# Fitting a minibinder to a bacterial PIN domain protein

The surface our binder covers runs across helices, loops and an exposed strand of a bacterial PIN domain protein. Leucines and aromatic rings fill its middle, with charged side chains around the rim.

Here is the target: MARAFFDTSALVKHYHPERGTEAVDRLLGEPGAELVISRLTLVETVSVFAIKVRTGAFEAAGFARLRGLFATDVARRRYRVVRLLHVHYDLAQDLIRGYGLSRQIRTLDALQLATALHLHRAAPLDHFV

And here is the starting minibinder, 92 residues long: NKQLEENEEALDEAMEELMESNDNGELDEELFVRVMTVAFKSMGIPVTKSFLRFFIRMAKKMLGGSDDKKDILDLLRVILKLVIRMDVEQNQ

At the outset, the binder's third helix lies against the target's Leu113, Leu117 and Phe128, while its fourth runs from the target's Tyr99 past Leu95 to Arg121. Every binder residue we discuss is numbered from 50 to 90; all others belong to the target. The structures and the shifts in binding all come from computation, not experiment.

1. We begin with R57G, which is predicted to leave stability about the same. The binder's Arg57, in the third helix, gives up a hydrogen bond to the backbone of the target's Phe128. The binder shifts and its Phe54 reaches Leu125 and His127, perhaps compensating. We keep the starting design.

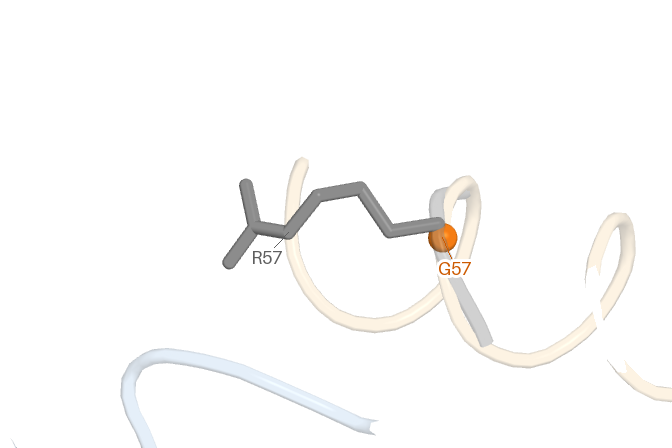
R57G, with the old binder laid onto the new pose, the old side chain gray and the new orange; target residues, blue elsewhere, are too distant to draw. These views use one predicted model apiece and draw its polar contacts as dashes; the description keeps to bonds found in a majority of the models.

2. M58L, one residue along, is predicted to destabilize the complex. Methionine lies against the target's Asp7, Asp109 and Leu113; leucine keeps Leu113 and trades the aspartates for Phe128 as the binder moves. A flexible, unbranched chain may fit this spot better.

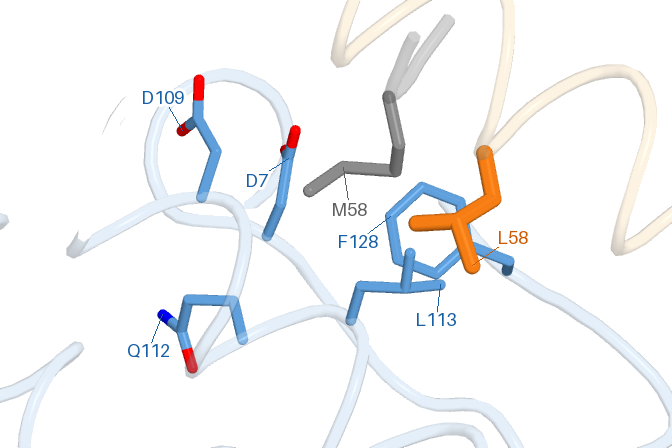
M58L among the target's Asp7, Asp109, Leu113 and Phe128.

3. The pair M62H/L82Q is predicted to destabilize the complex. His62 hydrogen-bonds to the target's Asp109 but loses methionine's contacts with Ile105 and Ala110 and its backbone bond to Arg106. In the fourth helix, Gln82 only grazes Asp94 and Leu95, where leucine sat snugly. Either loss of nonpolar packing could be responsible.

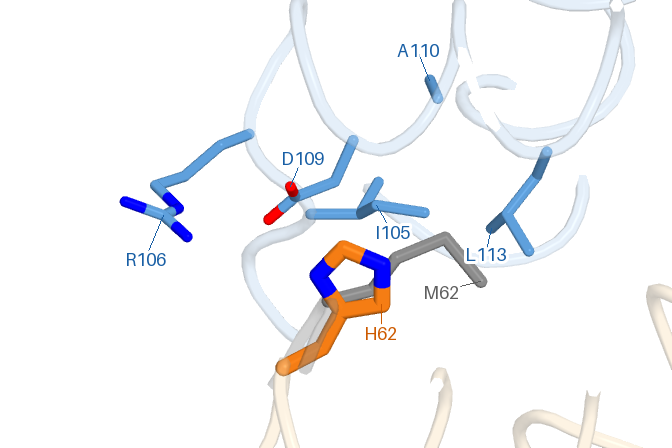
M62H beside the target's Ile105, Arg106, Asp109 and Ala110.

4. L75A, in the fourth helix, is predicted to stabilize the complex. Alanine still touches the target's Tyr99, but the binder resettles: its Phe54 leaves Phe5 and gains His120, Leu125 and His127. The smaller side chain may permit a better seating overall. This becomes the best design so far, and we build on it.

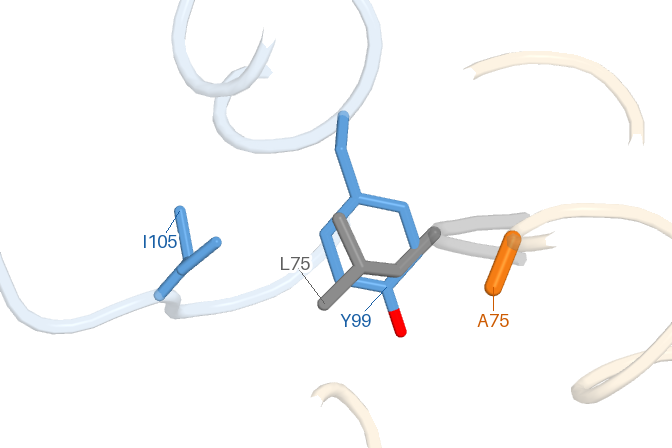
L75A with the target's Tyr99 and Ile105.

5. Next comes L82W, predicted to destabilize the complex greatly. Leucine contacts the target's Asp94, Leu95 and Leu117; tryptophan keeps only Leu117 and adds Leu91. Its bulk probably forces the accompanying shift, in which the binder's Phe54 loses His120, Leu125 and His127.

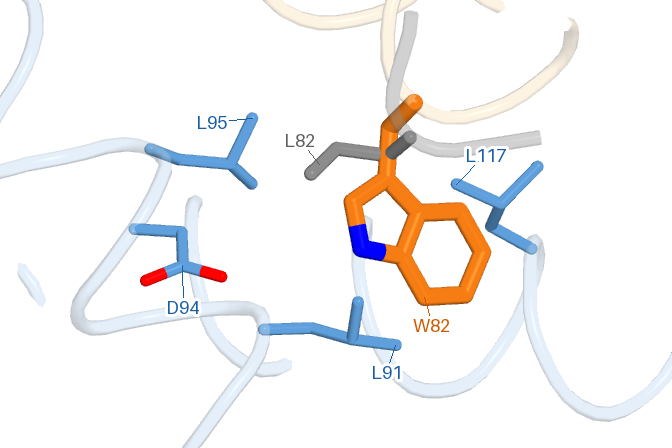
L82W among the target's Leu91, Asp94, Leu95 and Leu117.

6. With F54L/R57K, the prediction is a destabilized complex. Leu54 meets the same target residues as phenylalanine, His120, Leu125, His127 and Phe128, though it may cover their surface less well than a flat ring. Lys57 loses arginine's hydrogen bond to Phe128. Since removing that arginine was tolerated earlier, suspicion falls on position 54, without proof.

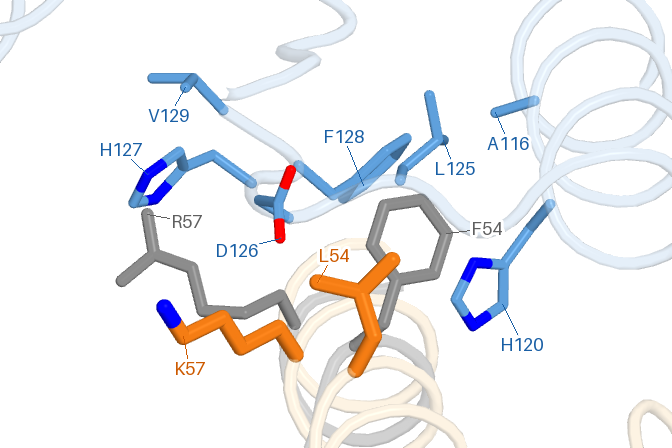
F54L/R57K facing the target's His120, Leu125, His127 and Phe128.

7. F55L is predicted to make little difference to stability. The binder's Phe55 rests on the target's Leu117 and His120, whereas leucine hardly reaches the surface. Phe54 loses contacts too, but the binder's Phe51 picks up Leu117 and Phe128, which may balance things. Phe55 stays.

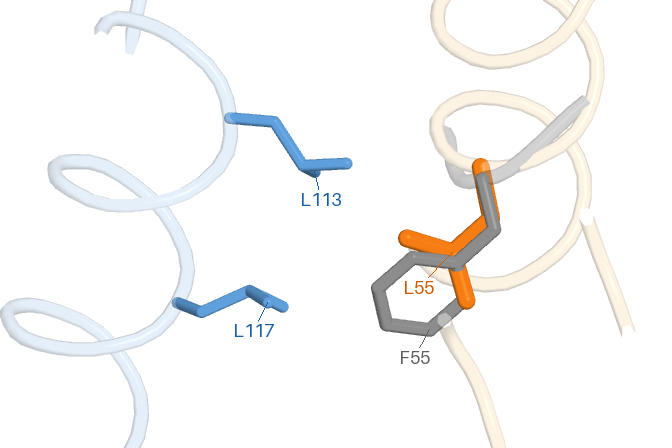
F55L near the target's Leu113 and Leu117, with the old binder laid onto the new pose.

8. For K61Q, predicted stability is essentially unchanged. A salt bridge to the target's Asp7 becomes a hydrogen bond, and packing against Leu113 and Phe128 survives. The positive charge therefore seems dispensable, though the change is not carried forward.

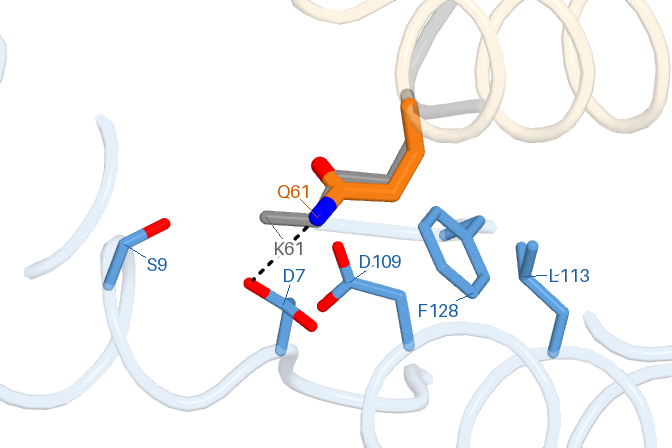
K61Q with the target's Asp7, Asp109, Leu113 and Phe128.

9. M58R/D87Q is predicted to destabilize the complex severely. Beforehand, the binder's Met58 nestles among the target's Leu113, Leu117 and Phe128, and its Asp87 forms a salt bridge with Arg121. The new design cannot be placed reliably, so its contacts are unknown. Burying a charge in an oily patch is a plausible cost, as is losing the bridge.

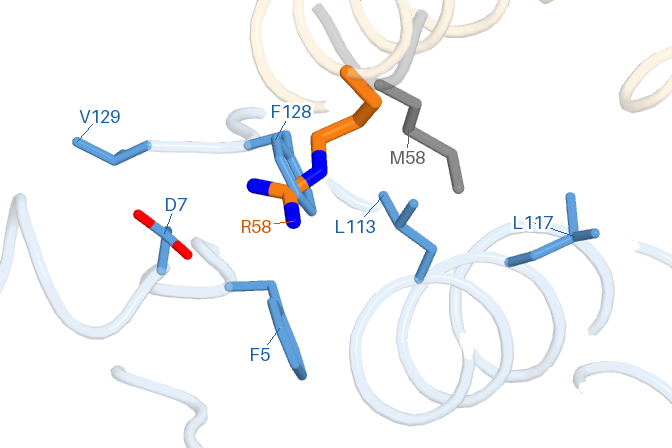
M58R laid onto the earlier design's pose, near the target's Leu113, Leu117 and Phe128.

10. F51Y/L63N is predicted to stabilize the complex greatly. Tyr51, like phenylalanine, lies against the target's His120 and Pro124 and makes a backbone hydrogen bond to His120. Position 63 only skims Tyr99 before and after, and the binder's Met86 gains a backbone hydrogen bond to Arg121. Both changes add polarity, which may suit the interface's edges, but the contacts do not explain so large a gain. Both enter the best design so far.

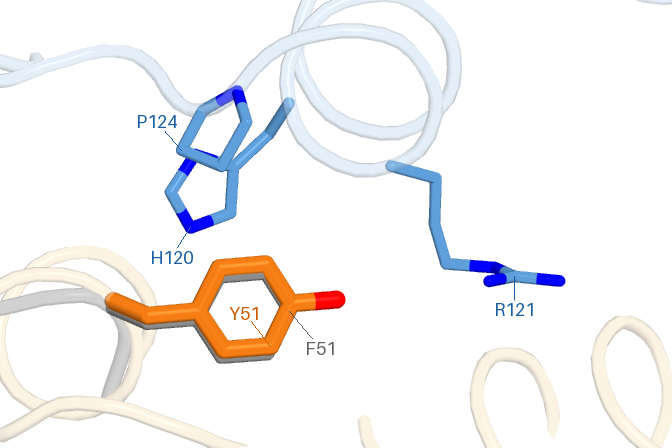
F51Y beside the target's His120, Arg121 and Pro124.

11. M62A is predicted to destabilize the complex. From the end of the third helix, methionine reaches into a cluster of the target's Leu95, Tyr99, Ile105 and Leu113. Alanine makes only glancing contact, probably leaving that hydrophobic hollow unfilled.

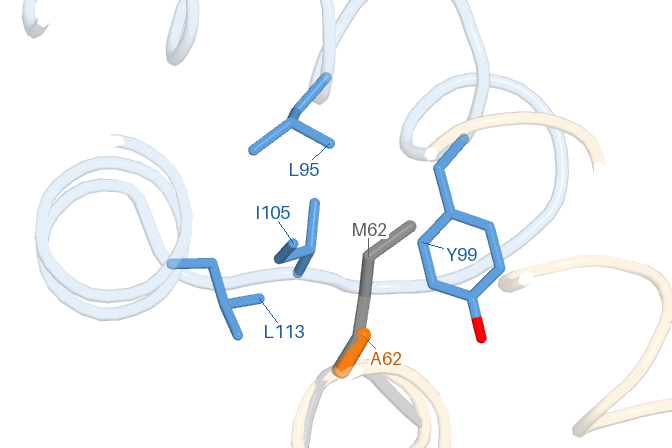
M62A among the target's Leu95, Tyr99, Ile105 and Leu113.

12. For Y51F/F55I, the prediction is strong destabilization. The restored Phe51 loses the target's Pro124 and the hydrogen bond to His120, moving toward Leu117 and Phe128. Ile55 holds no lasting contact where phenylalanine met Leu117 and His120. The binder shifts, and its Phe54 comes off His120, Leu125 and His127. We cannot separate the two changes' effects.

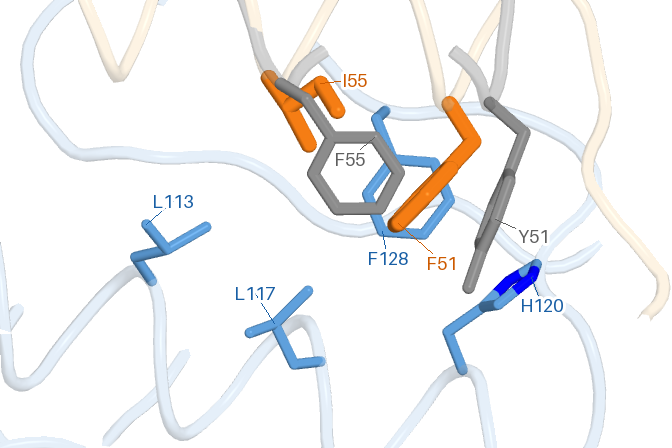
Y51F/F55I near the target's Leu117, His120 and Phe128, with the old binder laid onto the new pose.

13. Q90R, near the binder's tail, is predicted neither to stabilize nor to destabilize the complex appreciably. A hydrogen bond to the target's Arg121 gives way to two neighboring positive charges. That sounds costly, but water may screen them at the rim. We retain glutamine.

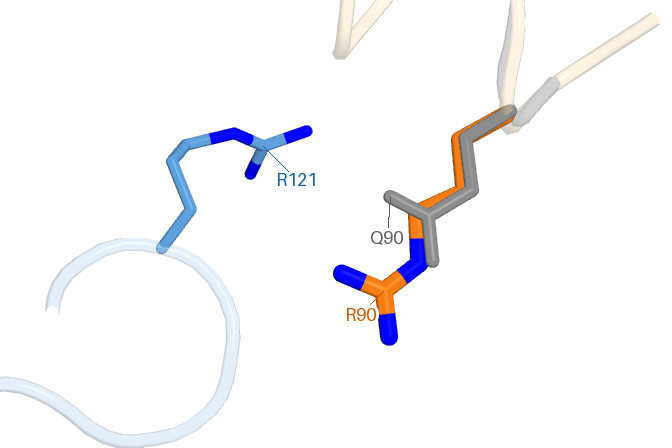
Q90R next to the target's Arg121.

14. Together, R57G/M86L are predicted to stabilize the complex. Gly57 all but lets go of the target's Phe128. Leu86 keeps methionine's contacts with Leu91 and Arg121, but not Leu117 or the backbone hydrogen bond. Meanwhile the binder's Phe54 gains Ala116 and its Leu82 gains Leu91. R57G alone was neutral in the starting design, which hints at a role for Leu86, although the background differs. The best design so far now carries both.

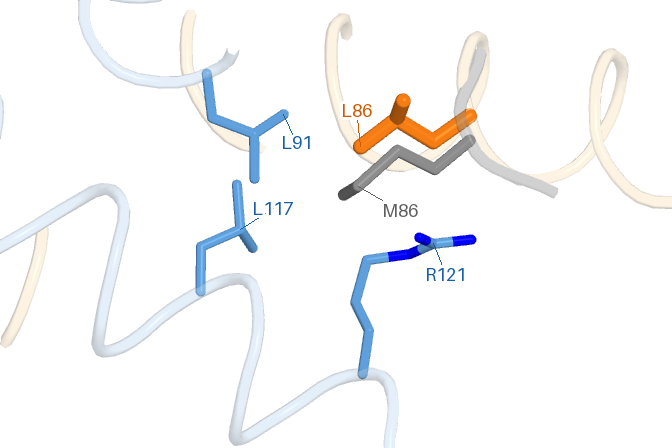
M86L with the target's Leu91, Leu117 and Arg121.

15. M58R/L86I is predicted to destabilize the complex sharply. The changes replace a methionine seated on the target's Leu113, Leu117 and Phe128, and a leucine touching Leu91 and Arg121. No trustworthy arrangement of the two proteins emerges. Arg58 is the common factor with design 9, so buried charge is the likely trouble, though it is not tested alone.

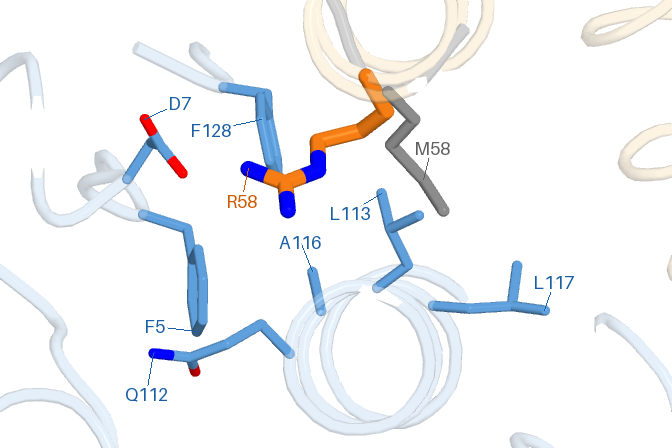
M58R laid onto the earlier design's pose, among the target's Leu113, Ala116, Leu117 and Phe128.

16. With M62I, the complex is predicted to be destabilized. Isoleucine keeps the target's Tyr99, Ile105 and Leu113 but misses Leu95, and the binder's Ala75 loses Tyr99. Taken with the alanine result, this suggests that the hollow needs reach as well as hydrophobicity.

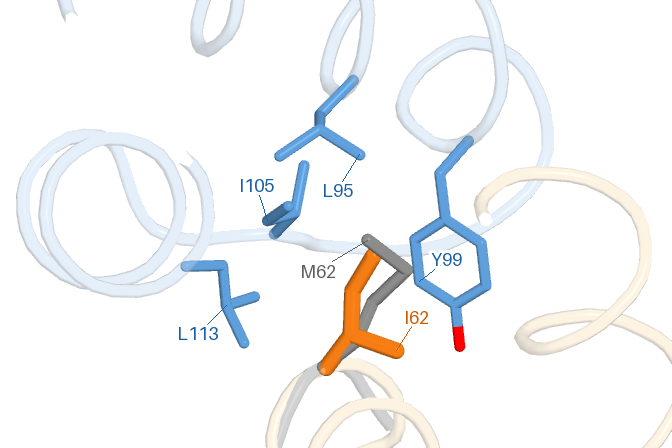
M62I facing the target's Leu95, Tyr99, Ile105 and Leu113.

17. D74Q leaves predicted stability about where it was. In the fourth helix, aspartate's salt bridge to the target's Arg103 is exchanged for hydrogen bonds to Ser102 and Arg103, plus packing against Tyr99 and Arg103. It looks like an even trade, and Asp74 stays.

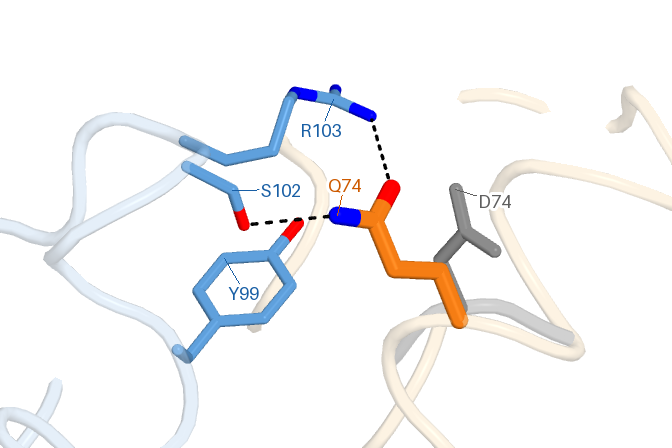
D74Q beside the target's Tyr99, Ser102 and Arg103.

18. L82F is predicted to destabilize the complex greatly. Leucine spans the target's Leu91, Asp94, Leu95 and Leu117; phenylalanine holds only Asp94 and Leu95, and the binder's Met62 loses Leu95. As with tryptophan, a rigid ring seems a poor shape for this groove.

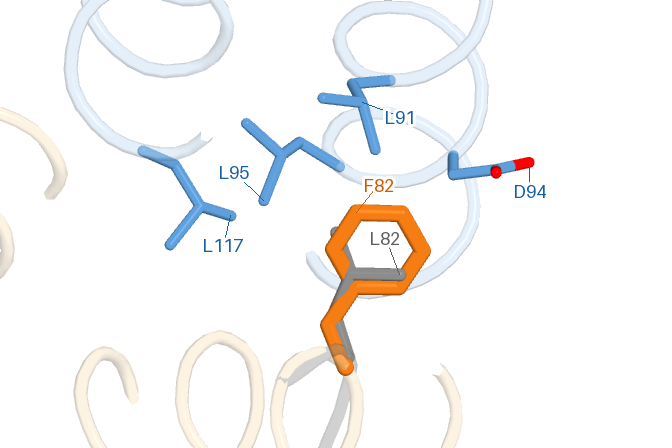
L82F among the target's Leu91, Asp94, Leu95 and Leu117.

The best overall is design 14, which carries F51Y/R57G/L63N/L75A/M86L and is predicted to form a far more stable complex than the starting binder.

Its sequence is: NKQLEENEEALDEAMEELMESNDNGELDEELFVRVMTVAFKSMGIPVTKSYLRFFIGMAKKMNGGSDDKKDILDALRVILKLVIRLDVEQNQ

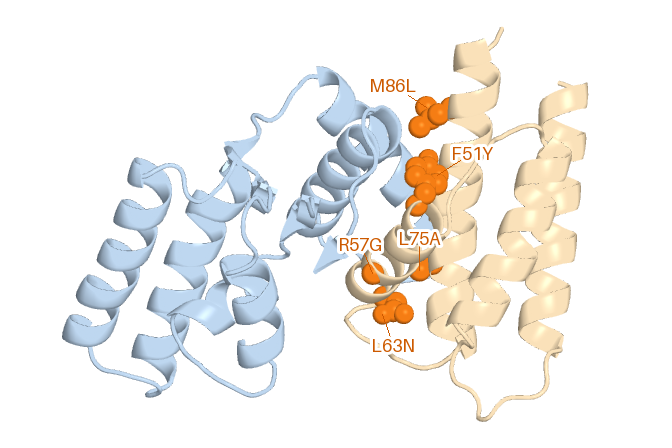
The final complex, with the target pale blue, the binder pale orange and the side chains that differ from the start as orange spheres.

So what does this target want? Along the binder's third helix, the predictions favor aromatic rings near the target's His120: tyrosine at 51, beside Pro124, and phenylalanine at 54, against Leu125, His127 and Phe128. The evidence for both comes from paired changes. They also favor long, flexible methionines at 58, over Leu113, Leu117 and Phe128, and at 62, reaching Leu95, Tyr99 and Ile105.

Along the fourth helix, they favor a small alanine at 75 against the target's Tyr99, and leucine at 82 between Leu91, Leu95 and Leu117. The binder's Leu86 and Asn63 each belong to a favorable pair. Its polar positions 57, 61, 74 and 90 are more forgiving. What the predictions suggest avoiding is an aromatic ring at 82, a shorter or branched replacement for either methionine, and probably a charge at 58 or polar side chains at 62 and 82.